Designing a minibinder for a DUF1830 domain-containing protein

The target is a DUF1830 domain-containing protein from Cyanobacteriota.

Target sequence: MDLELSYKRYQLDIPRGIWQEFFAQLTDEHRGRLITVKQLDQELGDFNVLCQKPLFSITYDQPDHSNDLMVTVNRFLGTREAVYAHRIVSPQAVSIVTDEDGAIQSCTITDEDYAQTVISFQFQRLSPPGGF

Starting binder: NEEEEFEKRIKAIYEEAKKSGSILEGLKKLVKKFKIKKEEAKKLYAKTSDENLRDILAVVIYIIMKQEKEQ

Backbone model:
């Protein structure tokens, strides 16, 4: 058995025409799942914007409106305090990384300044031993 | 040939899905209705130089992966 099959990943570019629907469905599937948001900047380097926070929503507002993408999280488990939001202005590209079952691992958004925002989805503990 | 016919089918499915109120839900239905094979979509995805077709195929592959998981 080839152990490398447990690490096979697919990078898929998501077309702009379906971003709004795509993120609405992604939100519905993963609301409450812990996410980490990193910003990758050529000048400032990599840094965490949000670390292991429960996903509330990811929404895209189309170009004839604000043309931005909003990542919103709850502050902490067991609290009702304000939903925190991270805004990505003028996104140019969206790609996702999935395993071979289509389970999302990360979503990368590239903006007009070529800065990248990486949303990492917490690994689910339902994985089988050794990836099979 | 079979690849050209498959490409035409993918494009036709996408155009039909665009007519619905939800492109993504339309694609989900049509991919299942026409029994689009994941492996054929992956092969064309790897070979095509048409960026629009590659983007459509990415969504189709994603949909099929998710549908297989749901049983």
């Amino acid at each position: 058995m080839d152990l490398e099959l447990s690490y096979k990943r697919y990078q898929l570019d998501i077309p702009r025409g379906i971003w709004q629907e795509f993120f609405a469905q992604l939100t519905d599937e993963h609301r409450g799942r812990l996410i980490t948001v990193k910003q990758l900047d050529q000048e400032l380097g990599d840094f965490n914007v949000l670390c292991q926070k429960p996903l509330f929503s990811i929404t895209y507002d189309q170009p004839d409106h604000s043309n931005d993408l909003m990542v919103t999280v709850n502050r902490f488990l067991g609290t009702r305090e304000a939903v925190y939001a991270h805004r990505i202005v003028s996104p140019q590209a969206v790609s996702i990384v999935t395993d071979e079952d289509g389970a999302i691992q990360s979503c990368t958004i590239t903006d007009e300044d070529y800065a990248q925002t990486v949303i990492s989805f917490q690994f689910q503990r339902l994985s089988p031993p050794g990836g099979f | 040939n079979e690849e050209e016919e498959f490409e035409k089918r993918i494009k036709a499915i996408y155009e039909e899905a665009k007519k619905s109120g939800s492109i993504l839900e339309g694609l989900k239905k049509l991919v299942k209705k026409f029994k689009i094979k994941k492996e054929e979509a992956k092969k064309l995805y790897a070979k095509t130089s048409d960026e629009n077709l590659r983007d459509i195929l990415a969504v189709v592959i994603y949909i099929i992966m998710k549908q297989e998981k749901e049983q």

All structures and binding effects described here are computed predictions, not measurements.

1. Does the binder swap V59I leave the target bound more firmly than the starting design, our template, does? Prediction: no, about as firmly. V59, in helix 4, rests against target loop residues P15 and I18. The larger isoleucine also reaches target I14, to no evident benefit, so valine stays.

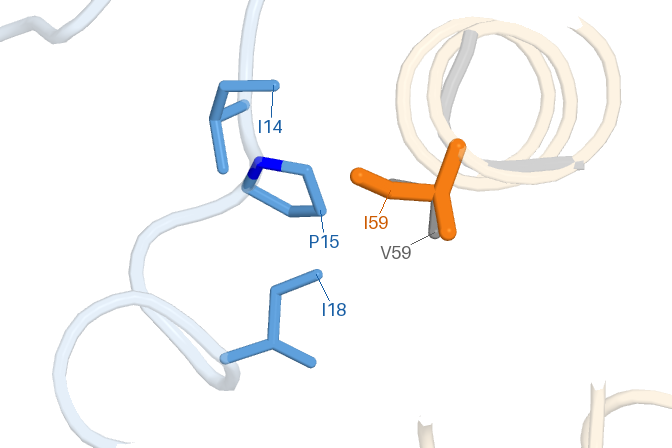
V59I beside target I14, P15 and I18, with the old side chain gray, the new one orange and target residues blue. The close-ups each come from a single predicted structure, whose polar contacts are dashed; the description keeps to bonds found in a majority of the models.

2. Relative to the template, is S22R/K69D a tighter or a looser binder? Prediction: looser. In the template, loop residue S22 hydrogen-bonds to target E21, and K69 in helix 4 forms a salt bridge with target D101. The variant cannot be placed reliably on the target. Aspartate could repel D101, but neither swap is tested alone, and both are dropped.

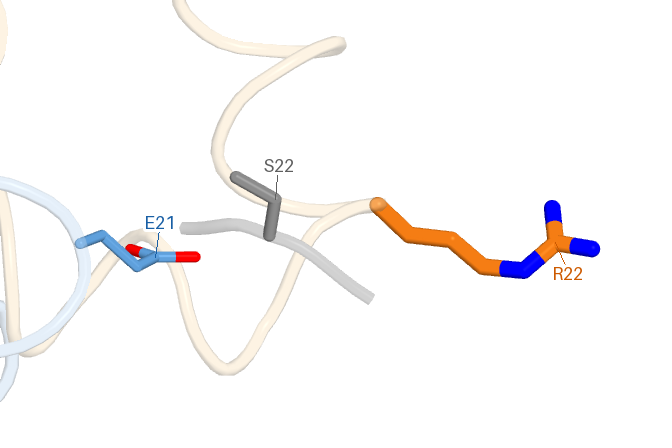
S22R near target E21, with the variant laid onto the earlier design's pose.

3. Is binding preserved, improved or reduced following I23P? Prediction: improved. At the start of helix 2, proline keeps isoleucine's contact with target I18 but loses the backbone hydrogen bond to target E21. The backbone of binder E25 now bonds to E21, despite their like charges. Proline may help by stiffening the first turn of the helix. I23P joins the template.

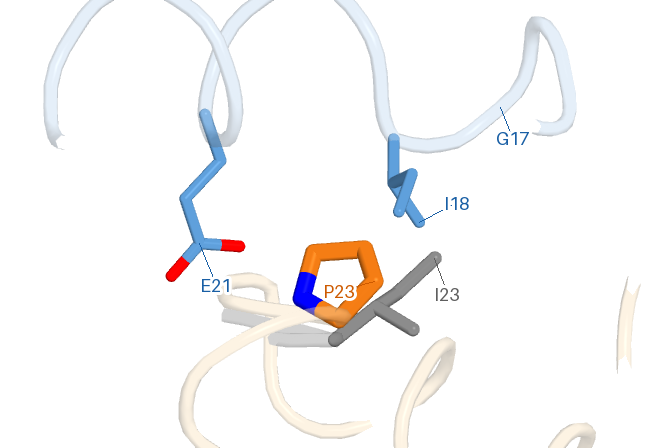
I23P with target G17, I18 and E21.

4. Does P23T/M65L hold the target more firmly than the template does? Prediction: no, less firmly. Threonine restores the backbone bond from position 23 to target E21, while binder E25 loses its own and binder L24 leaves target F22. In helix 4, leucine keeps methionine's contacts with target Y10 and G102 but misses E100. Either swap could be responsible, and neither is kept.

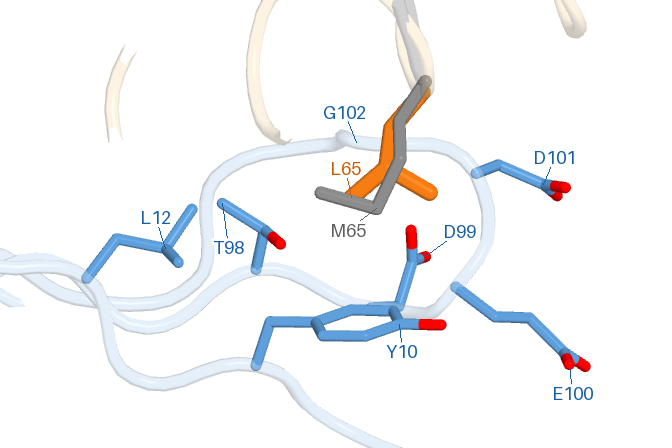
M65L among target Y10, L12 and T98 through G102.

5. Compared with the template, does K42E/D55A bind more tightly or more loosely? Prediction: more tightly. Position 42, in helix 3, hydrogen-bonds to target Y10 with either side chain. In helix 4, alanine keeps the contact with target P15 while removing a negative charge near target D13, and binder M65 gains contact with target D101. Relief of repulsion is plausible, though the swaps are not separated. Both enter the template.

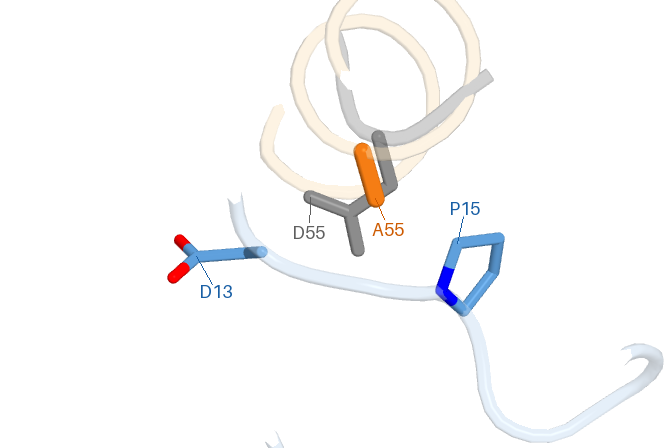
D55A beside target D13 and P15.

6. Does E25N preserve, improve or reduce binding? Prediction: binding is preserved. In helix 2, asparagine keeps the hydrogen bonds to target E21 and Q25 and turns a like-charge pairing with E21 into a further hydrogen bond. Binder S22 also bonds to E21. These contacts do not explain the lack of gain, and E25 stays.

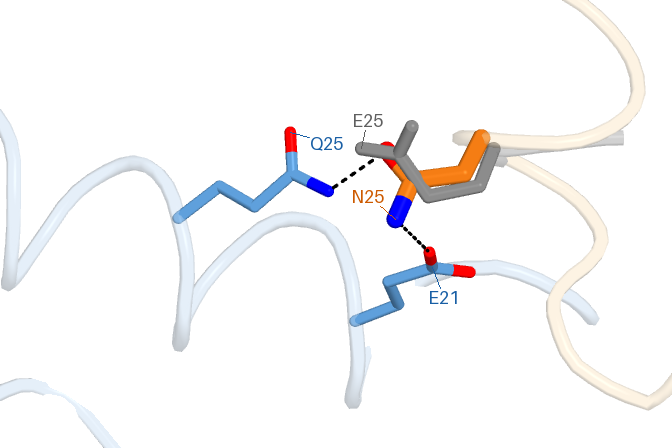
E25N with target E21 and Q25.

7. Is the target held more firmly with M65A than with the template? Prediction: no, less firmly. Methionine spans target Y10 and loop residues E100, D101 and G102, whereas alanine touches only D101. The short side chain probably leaves this space unfilled, so M65 remains.

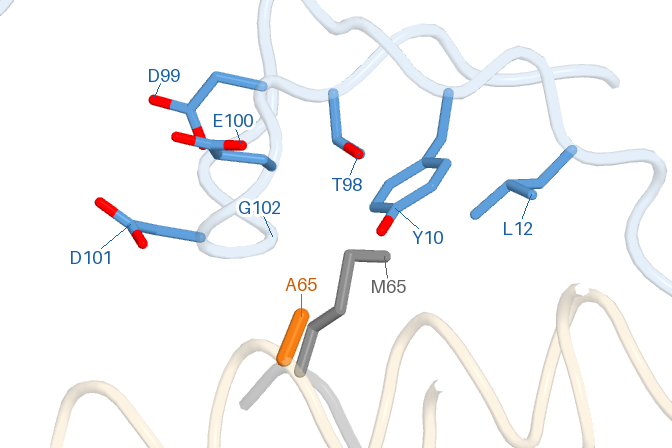
M65A among target Y10, L12 and T98 through G102.

8. Is A58G a tighter or a looser binder than the template? Prediction: much tighter. A58, in helix 4, sits against target L12, while glycine only grazes L12 and D13. Binder Y45 and the backbone of binder V59 now hydrogen-bond to the D13 backbone, and binder A55 touches D13. Removing the methyl group seems to let the target strand settle closer. That apparently outweighs the lost contacts of binder P23, E42 and Y62 with target I18, Y10 and L12, respectively. A58G joins the template.

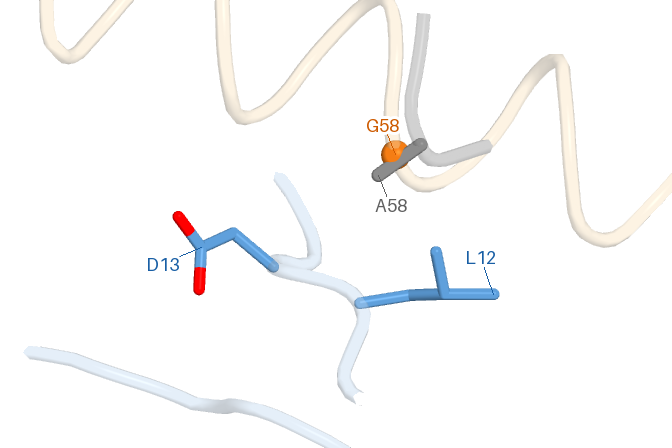
A58G beside target L12 and D13.

9. Following L24F, is binding preserved, improved or reduced? Prediction: preserved. L24, in helix 2, lies against the target helix at E21, F22 and Q25, with a backbone hydrogen bond to E21. Phenylalanine keeps all this and reaches target I18. There appears to be room for the ring but little reward, and leucine stays.

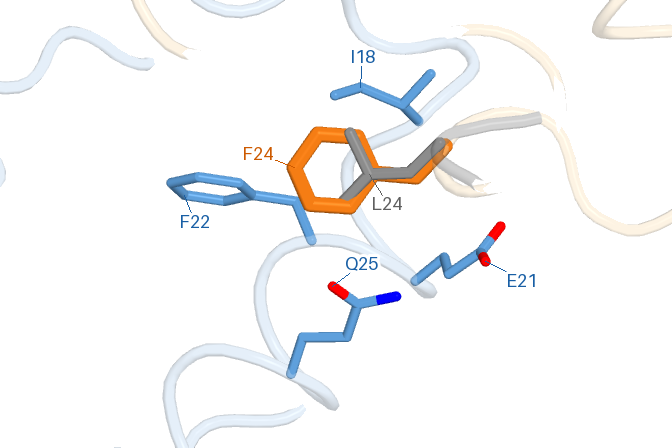
L24F with target I18, E21, F22 and Q25.

10. Does Y62K grip the target more firmly than the template does? Prediction: no, far less firmly. Y62, in helix 4, nestles against target F22, I96 and T98, and with lysine no dependable binding arrangement emerges. A flexible, charged side chain is probably a poor substitute for a broad ring on this largely nonpolar patch. Y62 is retained.

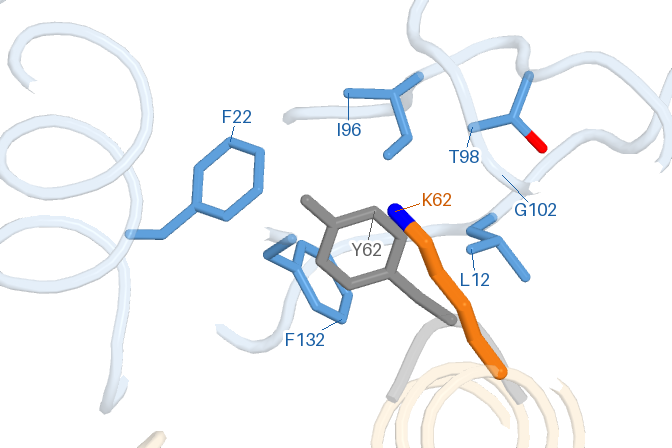
Y62K near target L12, F22, I96, T98, G102 and F132.

11. Relative to the template, is V59I/K66R tighter or looser? Prediction: neither; affinity is about the same. Isoleucine keeps target P15 and I18 but now loses the I14 contact and the backbone bond to D13. In helix 4, arginine retains lysine's salt bridge with target E29 and adds a hydrogen bond to the target's G102 backbone. The effects may cancel or both be small. The template is unchanged.

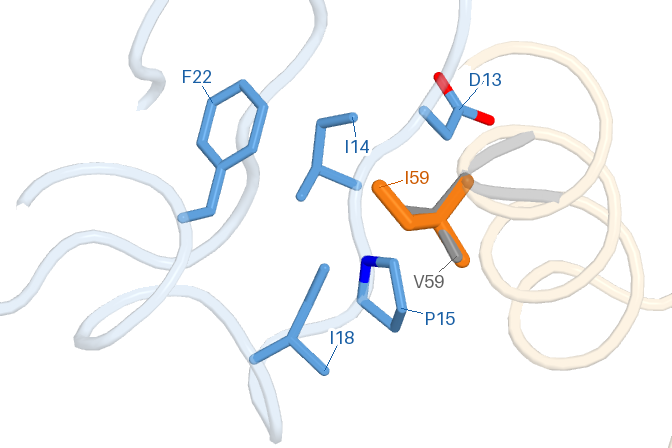
V59I with target D13, I14, P15, I18 and F22.

12. Is binding preserved, improved or reduced by V59L? Prediction: reduced. Leucine touches target P15 and I18 but gives up I14 and the backbone bond to D13, while binder Y14 and L24 gain contact with I18. Isoleucine has the same losses in step 11, so they alone do not explain the drop. The site may prefer the beta-branched shape shared by valine and isoleucine. V59 stays.

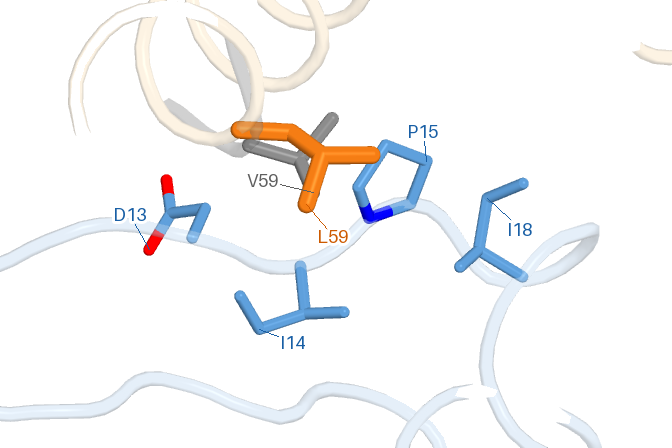
V59L with target D13, I14, P15 and I18.

13. Does M65E leave the target more firmly bound than the template does? Prediction: no, much less firmly. Glutamate trades methionine's contacts with target Y10, E100 and G102 for a hydrogen bond to T98. Binder K66 and K69 also stop resting against target G102 and D101, respectively. A negative charge likely suits this acidic loop poorly, and the swap is discarded.

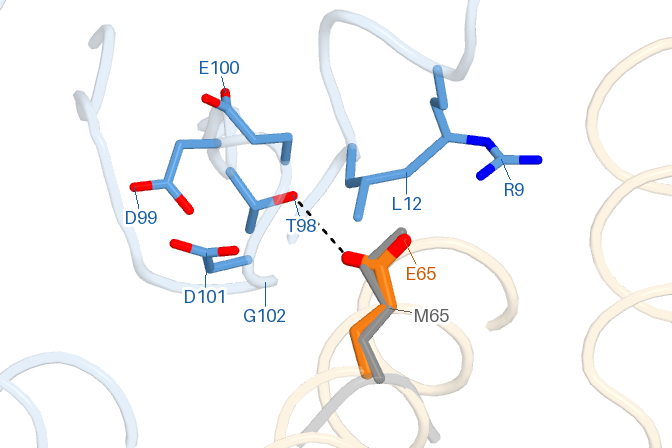
M65E among target R9, L12 and T98 through G102.

14. Against the template, is I61D a tighter or a looser binder? Prediction: much looser. I61, in helix 4, leans on target L12, but aspartate only brushes Y10 and L12. Binder Y45 and V59 lose their bonds to the target's D13 backbone, although binder P23 and Y62 regain target I18 and L12. Replacing a nonpolar support with a charge seems to undo the fit from step 8. I61 stays.

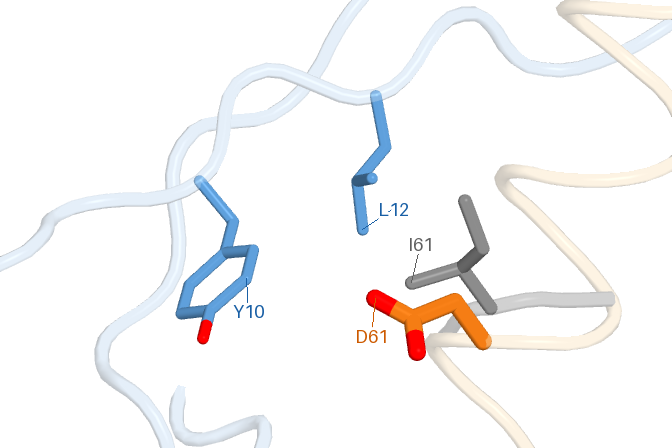
I61D beside target Y10 and L12.

15. Does M65Y preserve, improve or reduce binding? Prediction: binding is greatly reduced. Tyrosine touches target Y10 and G102 but not E100. Binder V59 loses target I14 and its backbone bond to D13, and binder K66 leaves G102. The rigid ring may wedge the partners apart where slender methionine can adapt. M65 is kept.

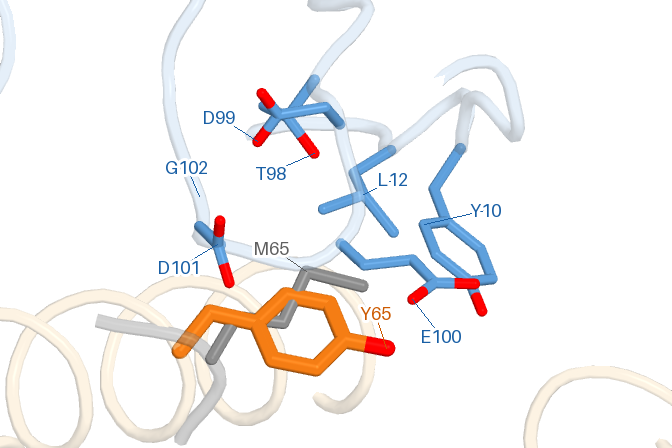
M65Y among target Y10, L12 and T98 through G102.

16. Does R54Q/A55L bind the target more firmly than the template does? Prediction: no, less firmly. In helix 4, glutamine loses arginine's contact with target D13, while leucine, like alanine, touches D13 and P15. Binder Y45 loses its bonds to the target backbone at Q11 and D13, and binder Y14 leaves P15, though binder E42 and I61 pick up target Y10. Added bulk or the loss of a positive charge near D13 could be the cause. Neither swap is kept.

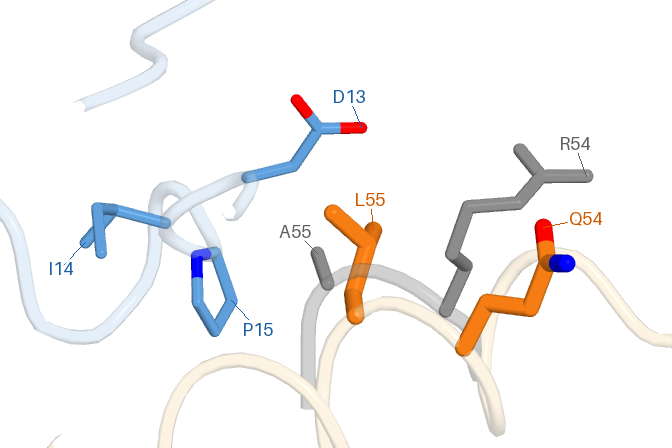
R54Q/A55L with target D13, I14 and P15.

The best design is the template from step 8, carrying I23P/K42E/D55A/A58G. It is predicted to bind far better than the starting design, with a confidently modelled interface.

Final binder: NEEEEFEKRIKAIYEEAKKSGSPLEGLKKLVKKFKIKKEEAEKLYAKTSDENLRAILGVVIYIIMKQEKEQ

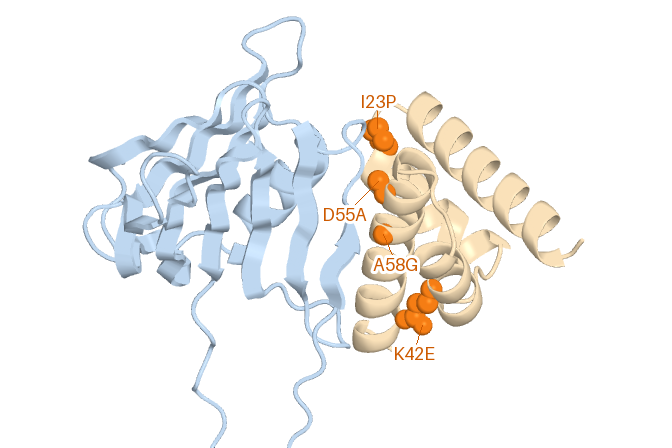
The final complex, with the target pale blue, the binder pale orange and side chains that differ from the start shown as orange spheres.

The predictions favor a binder that fits closely against the target strand from Q11 to D13. Glycine at binder position 58 appears to make room, nonpolar I61 supports target L12, and Y45 and V59 hydrogen-bond to the strand's backbone. Position 59 does best with a beta-branched side chain against target P15 and I18. Small, uncharged A55 and positive R54 are favored near target D13, though each is tested only as part of a pair.

Further along helix 4, the predictions favor aromatic Y62 against target F22, I96 and T98, and flexible M65 between target Y10 and the acidic loop. Positive side chains at 66 and 69 pair with target E29 and D101. Helix 2 does well with proline at 23, and accepts leucine or phenylalanine at 24 and glutamate or asparagine at 25. The swaps to avoid, by these predictions, put a charge in place of I61, Y62 or M65, shrink or bulk up M65, or place leucine at 59.